User: The target is a fungal peptidylprolyl isomerase, possibly a single domain of it: MGVTKQILKPGNGVDSPKKGDEVAMHYTGWLYNPNQPENKGDKFDSSHDRGQPLRSAIGMGRLIRGWDEGVPQMTVGEEALLTITGDYAYGERGFPGLIPPNATLLFHVQLVAINGKTA

The starting binder is this nanobody: QVQLQESGGGLVQPGGSLRLSCAASGFTLSSYWMSWVRQAPGEGREWVSTIRSGSDSTYYADSVEGRFTIARDNVKNTLYLLMDSLKSDDTAVYYCARLSGGDLLHLDYYWGQGTQVTVSS

Predicted structure:
């Protein structure tokens, strides 16, 4: 299915990123593991560990496909859970030693700002 | 301007050692995930080793674990691959690659020109 989104905290309901907008995102990413609480396997990345949001143009192929397709469905201030299949993430190669081949990933994400505009 | 320049390749006997270097310019090497990837004649590129941005966490392909060591010198802005116990199967062009900066989500990768390693008796 590529990417699915479950809203955890609604955003402002009106301001969604458009292709090419700069988004500021806080996130934590885990390997999907249905045998763990909340399906959270090993953590592989988090913006919180770096003390600042990730900033990138969205919808431009600069990020994994699941983000490019999932984040534009959010509105400013939204927190969501993205479940991203391997073909929308790191594919058959994975990231050896960290992300297995074809791994499904789970992201807790927060859309902090679009082009510097917060909620 | 981003540049990656590999060096240190050459001809070596089985069981021998080499140290590959990758001099980086135009960016701070420690701010990015960095990898070594190799390509044998007629084959696709094979991941060898990765070092995490901002830390000393390292990762290795099964085929090289225990024999190869990836290392970083932040003062010289240079990435290394220390190769021990070389086998004929290690013959390849070795590429230095800059991957994501700080996060795994960005796909803005940059590749060097490669250095040839030949393991032959």
């Amino acid at each position: 299915m590529g990417v699915t989104k479950q809203i955890l905290k609604p955003g402002n309901g009106v301001d969604s990123p458009k292709k090419g907008d700069e988004v500021a995102m806080h996130y934590t990413g885990w390997l999907y593991n249905p045998n763990q609480p909340e399906n959270k396997g090993d953590k592989f990345d988090s913006s919180h560990d770096r003390g600042q949001p990730l900033r990138s143009a969205i919808g431009m192929g600069r990020l994994i496909r699941g983000w490019d397709e999932g984040v534009p469905q959010m509105t400013v201030g939204e927190e969501a859970l993205l479940t991203i299949t391997g073909d929308y993430a790191y594919g058959e190669r994975g990231f050896p030693g960290l992300i297995p081949p074809n791994a499904t990933l789970l992201f807790h994400v927060q859309l902090v700002a679009i082009n510097g505009k917060t909620a | 301007q981003v540049q990656l320049q590999e060096s240190g390749g050459g001809l070596v006997q089985p069981g021998g050692s080499l140290r590959l270097s990758c001099a980086a310019s135009g960016f701070t090497l420690s701010s990015y995930w960095m990898s070594w990837v190799r390509q044998a004649p007629g084959e696709g590129r094979e991941w060898v080793s990765t070092i995490r941005s901002g830390s000393d966490s390292t990762y290795y392909a099964d085929s090289v674990e225990g024999r190869f060591t990836i290392a970083r010198d932040n003062v010289k802005n240079t990435l290394y691959l220390l190769m021990d116990s070389l086998k004929s199967d290690d013959t390849a062009v070795y590429y230095c690659a800059r991957l994501s900066g700080g996060d795994l989500l960005h796909l803005d990768y940059y590749w060097g020109q490669g250095t040839q390693v030949t393991v032959s008796s």

Where do they meet?

Advisor: The structures and effects discussed here come from a structural model, so they are plausible predictions that no measurement has verified. Numbering is sequential along each chain, with no antibody scheme.

The binder's CDR3 reaches into a hydrophobic pocket lined by target Y27, L54, I64, W67 and F107, with polar residues such as D45, R50 and R62 nearby. Binder W33, W47, T50, Y59 and L99 meet a target loop running from F95 to L98.

User: What does R52Y+L107F do to the starting design?

Advisor: It is predicted to impair binding severely. Originally, R52 in CDR2 grazes target F44 and D45, while L107 in CDR3 lies against target R62, L63 and I64 and forms a backbone hydrogen bond with R62. The mutant cannot be placed reliably, so neither swap can be singled out. The start remains the current lead.

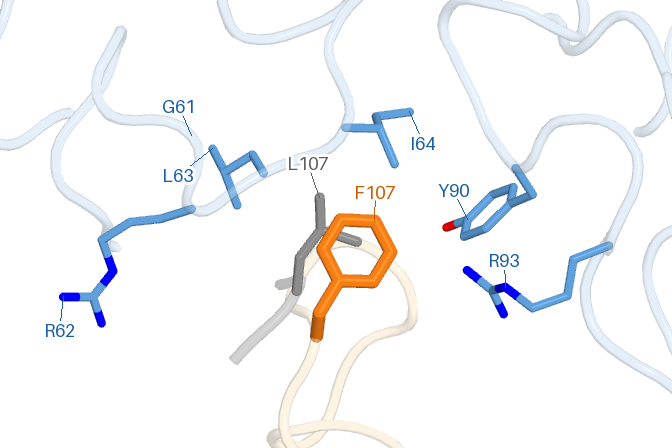
The L107F swap near target R62, L63 and I64, with the old side chain gray, the new one orange and target residues blue. The close-ups each come from a single predicted structure, whose polar contacts are dashed; a bond that most other predictions lack is treated as absent in the text.

User: And R52S alone?

Advisor: Computed binding is essentially unchanged. Serine gives up arginine's faint contact with target F44 and D45, which suggests that contact contributes little here. The swap is not kept.

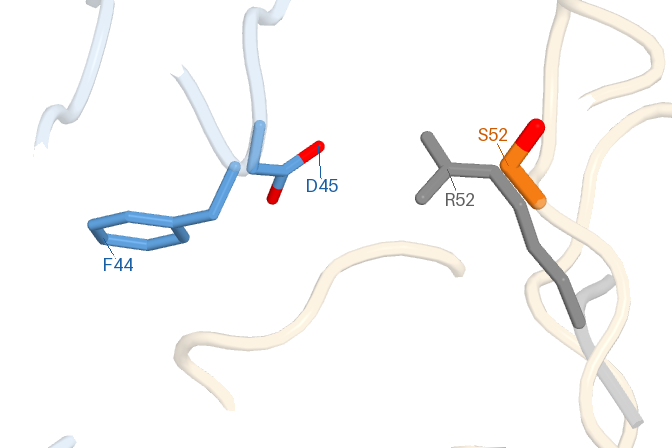
R52S beside target F44 and D45.

User: What about L105I?

Advisor: The mutant ties with the current lead in silico, so L105 stays. Either side chain at this CDR3 position sits among target Y27, L54, W67 and F107, and the backbone hydrogen bond to I64 persists. Isoleucine trades packing against target I64 for L63, so the pocket seems to accept either shape of this hydrophobic group.

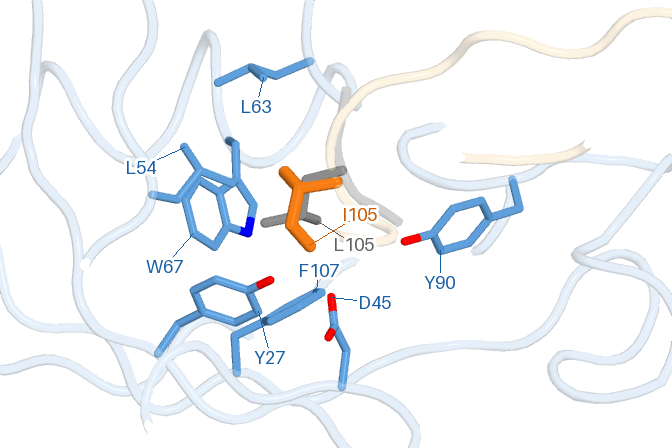
L105I among target Y27, L54, L63, W67 and F107.

User: How does Y59Q+L104R fare?

Advisor: Computed binding goes down sharply. In the current lead, Y59 in CDR2 rests on target G97 and L98, and the backbone of L104 in CDR3 hydrogen-bonds to target D45 and Y90. No dependable complex emerges for the mutant. A long, charged arginine may be hard to accommodate beside the pocket, but the pair does not isolate that effect.

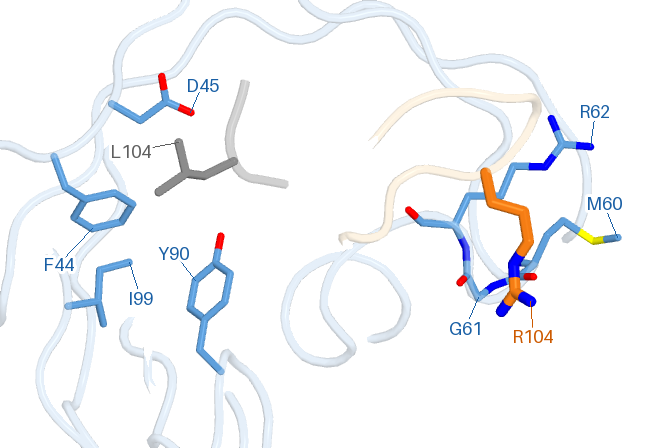
L104R, laid onto the earlier design's pose, near target F44, D45 and Y90.

User: What happens with T50Y?

Advisor: This swap is predicted to improve binding. Threonine at this CDR2 position touches only target F95, whereas tyrosine also reaches P96. Aromatic rings pack well against phenylalanine and proline, so broader coverage of the loop probably explains the gain. The mutant becomes the current lead.

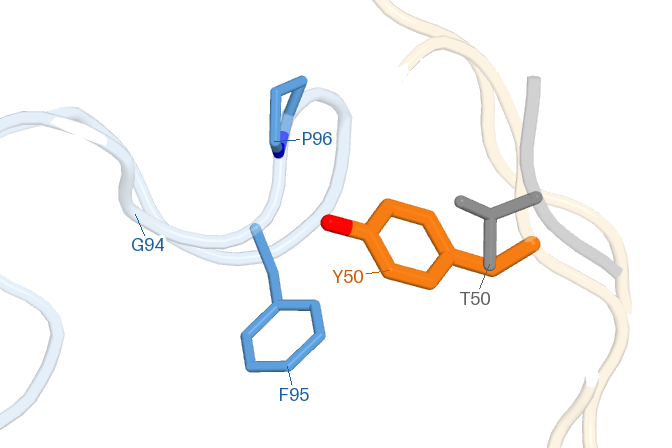
T50Y next to target G94, F95 and P96.

User: With Y50 in place, what does R52H do?

Advisor: It underperforms in silico and is dropped. Arginine only brushes target D45, and histidine makes no lasting contact. Since serine also loses contact, at no cost in the starting design, the contacts do not explain this decline.

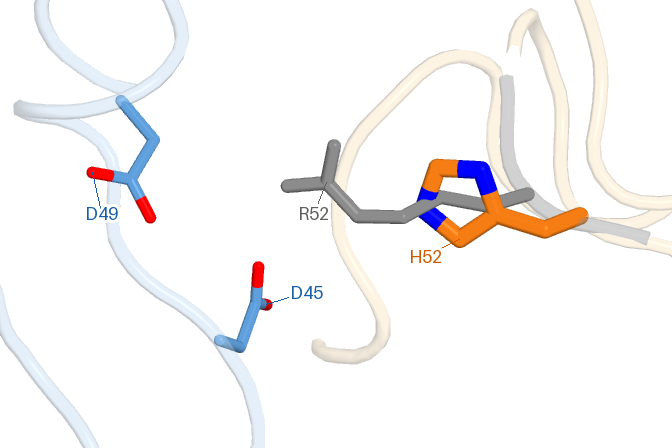
R52H near target D45 and D49.

User: And L107P?

Advisor: Predicted binding holds about level. Proline has no backbone NH, and leucine's hydrogen bond to target R62 disappears, but packing against L63 and I64 survives. Binder H106 picks up contact with target R62, which may compensate, while several other contacts rearrange. The current lead keeps L107.

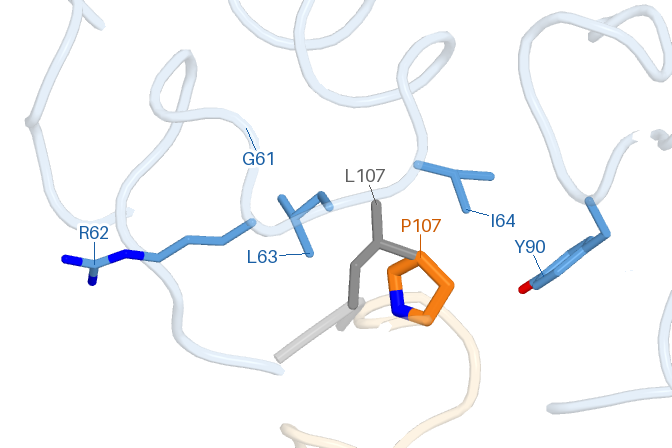
L107P alongside target R62, L63 and I64.

User: What comes of L104V+L107E?

Advisor: The pair is predicted to impair binding. Valine retains leucine's contacts with target F44 and F95 and its backbone bonds to D45 and Y90, and adds packing against D45. Glutamate keeps the backbone bond to target R62 but stops packing against R62, L63 and I64. That points toward position 107, though this mutant alone cannot settle it.

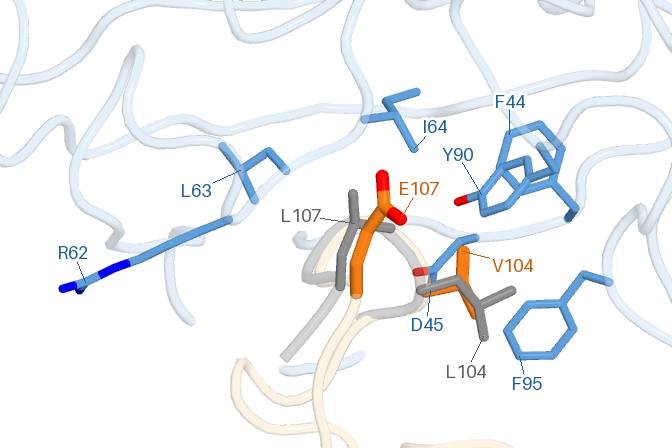
L104V+L107E with target F44, D45, R62, L63, I64 and F95.

User: What about L107E by itself?

Advisor: Computed binding goes down, so this swap does harm without L104V. Glutamate keeps the backbone bond and here still touches target L63 and I64, but no longer packs against R62. A carboxylate is probably a poor partner for those two hydrophobic residues. The T50Y mutant remains the current lead.

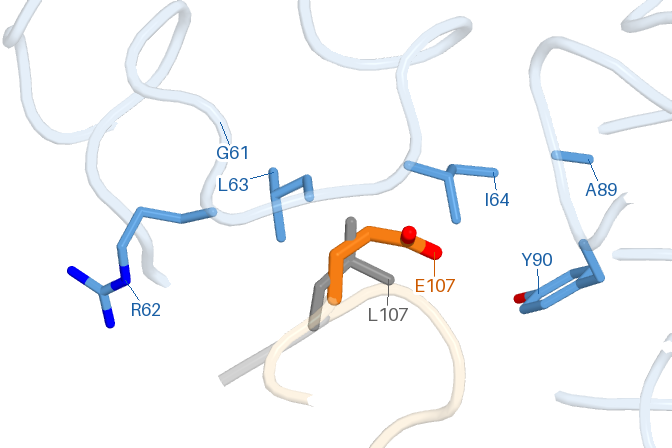
L107E near target R62, L63 and I64.

User: How does L99I+G102D compare?

Advisor: It outperforms the current lead by a wide margin in silico, and both CDR3 swaps are carried forward. G102 offers only a backbone hydrogen bond to target R50. Aspartate lies against that arginine, forms a salt bridge with it and hydrogen-bonds to target Q52. Meanwhile, I99 has only a glancing contact with target F95, where leucine packs. The new charge pair looks the likelier cause, although the swaps arrive together.

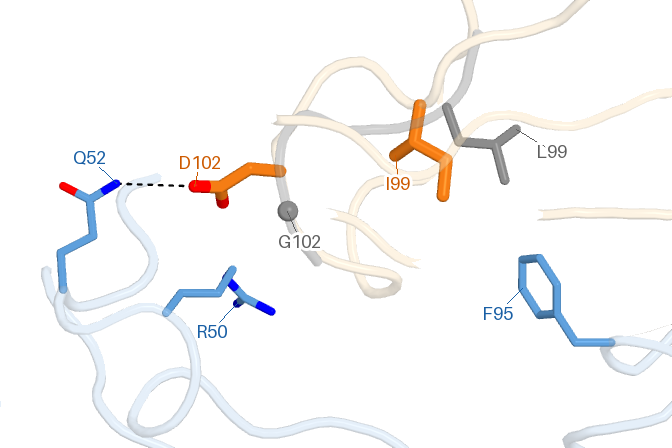
L99I+G102D with target R50, Q52 and F95.

User: What does D103H do next door?

Advisor: It is predicted to impair binding. Histidine touches target L54 just as aspartate does, but the binder shifts, and its Y50 and R52 lose the hydrogen bonds they now make to the target backbone at F95 and F44, respectively. Aspartate may help hold CDR3 in a shape that seats the rest of the interface, and it stays.

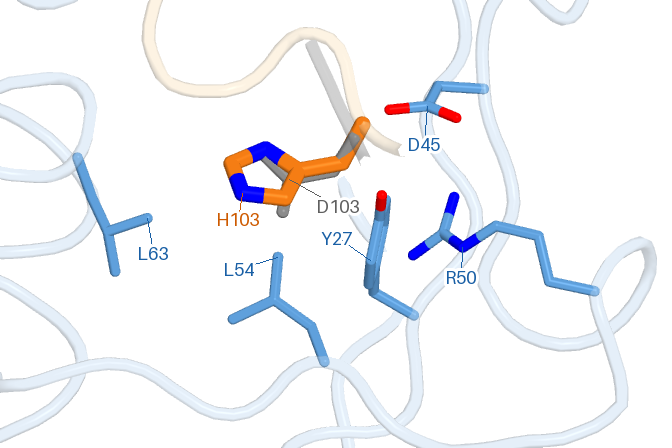
D103H near target D45, R50 and L54.

User: What about L107P on this newer lead?

Advisor: Here computed binding falls steeply. Proline loses all of leucine's contacts with target R62, L63 and I64 and touches Y90 instead. The hydrogen bonds from binder Y50 and R52 go too. The same swap is neutral before L99I+G102D, so perhaps CDR3 without its flexible glycine is less able to absorb a proline. Tolerance in one background need not transfer to another.

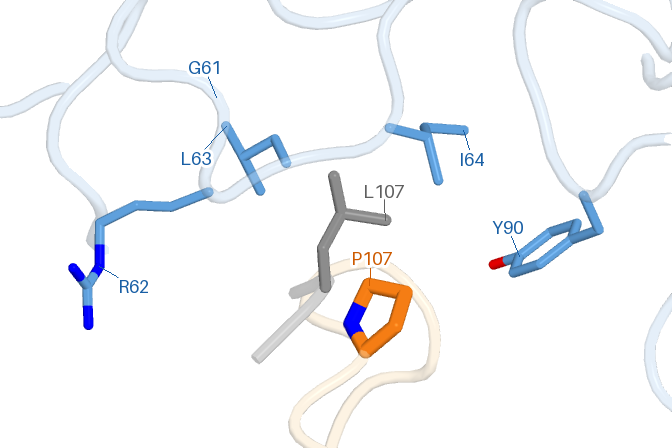
L107P with target R62, L63, I64 and Y90.

User: And Y59G?

Advisor: Computed binding goes up, making this the current lead. Tyrosine leans on target L98, while glycine has no stable contact. Its neighbors rearrange: binder W33 gains target F95, framework W47 gains P96, and Y50 gains G97 while giving up packing on P96 and its hydrogen bonds to the loop's backbone. Removing a bulky ring may let these other aromatics settle more favorably.

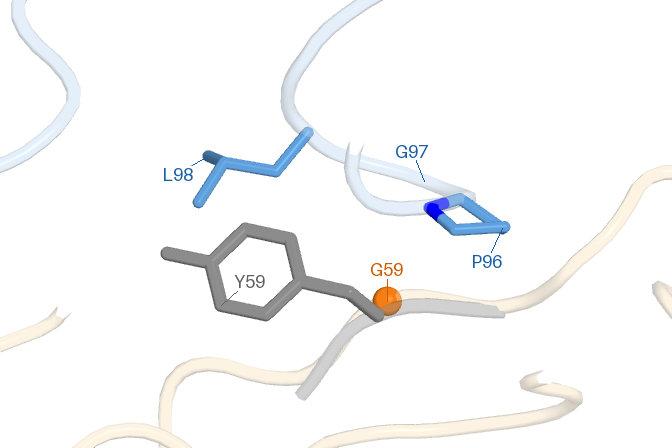
Y59G beside target P96, G97 and L98.

User: What is the effect of S35Y?

Advisor: The mutant underperforms badly in silico. Serine in CDR1 scarcely reaches target F95, and tyrosine does pack against it. However, binder W33 loses F95, W47 loses target R93, and L104 stops packing against target Y90. The added ring probably crowds an interface that is already filled, so S35 stays.

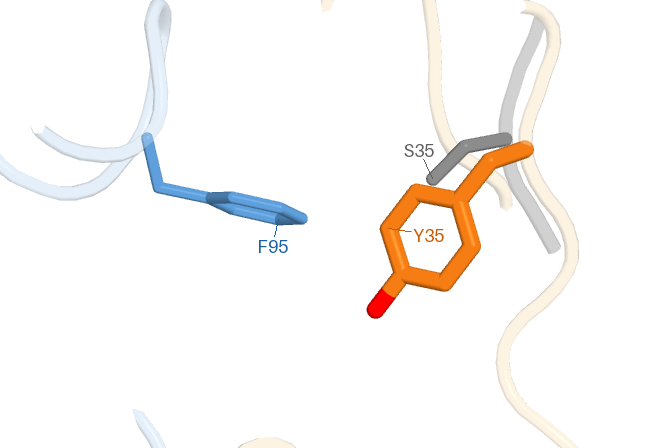
S35Y next to target F95.

User: How about Y50A?

Advisor: It is predicted to impair binding greatly. Tyrosine spans target F95, G97 and L98, whereas alanine reaches only F95. Together with T50Y, this suggests the loop needs a broad side chain opposite it. Y50 is retained.

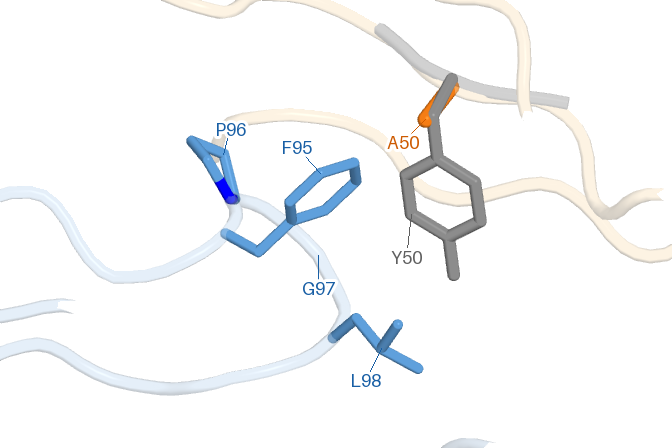
Y50A facing target F95, P96, G97 and L98.

User: What does D102G do?

Advisor: Computed binding drops a long way. Glycine preserves the backbone hydrogen bond to target R50 but loses the salt bridge, the packing and the bond to Q52. Because I99 is unchanged, this mutant isolates the aspartate as a major contributor to the current lead, which keeps it.

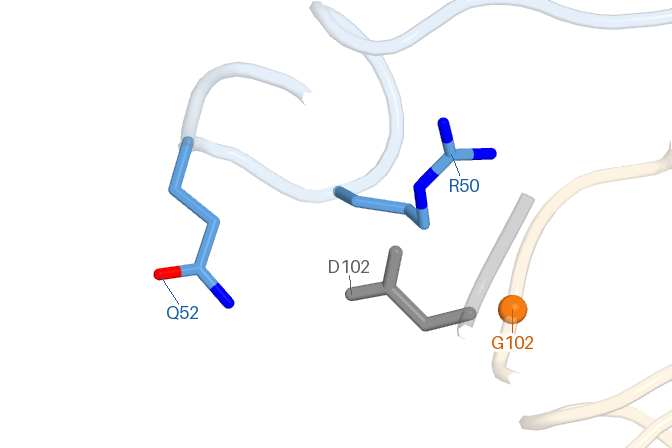
D102G beside target R50 and Q52.

User: And L104K?

Advisor: This mutant heavily underperforms in silico. Leucine nestles among target F44, D45, Y90 and F95, while the lysine version has no trustworthy placement. Even with D45 nearby, burying a charge in this largely aromatic patch is probably costly, which would also fit the earlier mutant containing L104R.

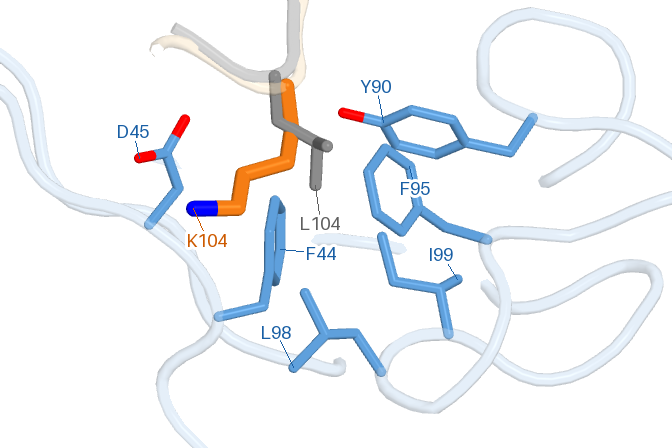
L104K among target F44, D45, Y90 and F95.

User: What happens with D103L?

Advisor: The swap is predicted to impair binding strongly. Aspartate sits against target L54, but leucine turns up against F95, with its backbone bonded to target Y90. Binder D102 stops packing against target R50, and L104 loses its F44 contact and its backbone bond to D45. As with histidine, replacing aspartate seems to unseat neighboring residues, so D103 stays.

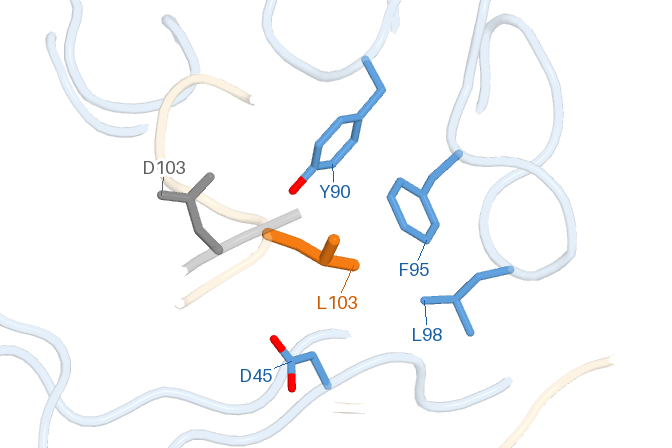
D103L, with the old binder laid onto the new pose, near target D45, Y90 and F95.

User: Which design comes out best overall?

Advisor: The one carrying T50Y+Y59G+L99I+G102D, which far outperforms the start in silico: QVQLQESGGGLVQPGGSLRLSCAASGFTLSSYWMSWVRQAPGEGREWVSYIRSGSDSTGYADSVEGRFTIARDNVKNTLYLLMDSLKSDDTAVYYCARISGDDLLHLDYYWGQGTQVTVSS

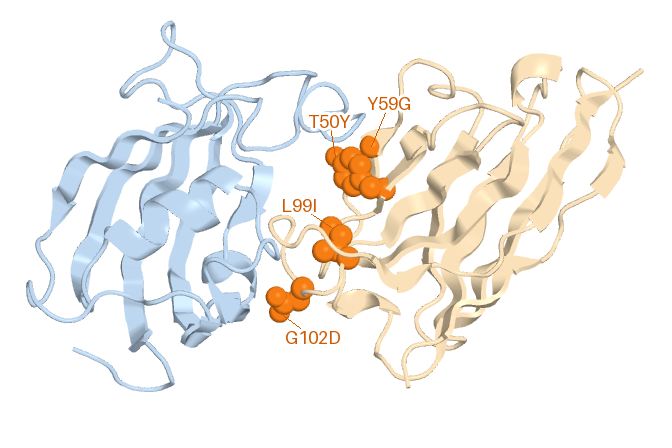
The whole final complex, with the target pale blue, the binder pale orange and side chains that differ from the start as orange spheres.

User: So what does this target want from a binder?

Advisor: The predictions favor a CDR3 that combines aliphatic side chains with backbone hydrogen bonds. Binder L104 sits against target F44, Y90 and F95, and L107 lies along target R62 to I64. L105 fills the pocket, where isoleucine does about as well in the starting design. At the polar edge, aspartate at 102 pairs with target R50 and Q52, and D103 appears to keep the loop seated. Binder H106 hydrogen-bonds to target S56 but is never varied, and I99 has no demonstrated benefit of its own.

Opposite the target's F95 to L98 loop, the predictions favor an aromatic surface of binder W33, W47 and Y50, with small residues at 35 and 59. They disfavor positive charge at 104, glutamate at 107, histidine or leucine at 103, histidine at 52 and a small side chain at 50. Proline at 107 is also predicted to be costly once I99 and D102 are present.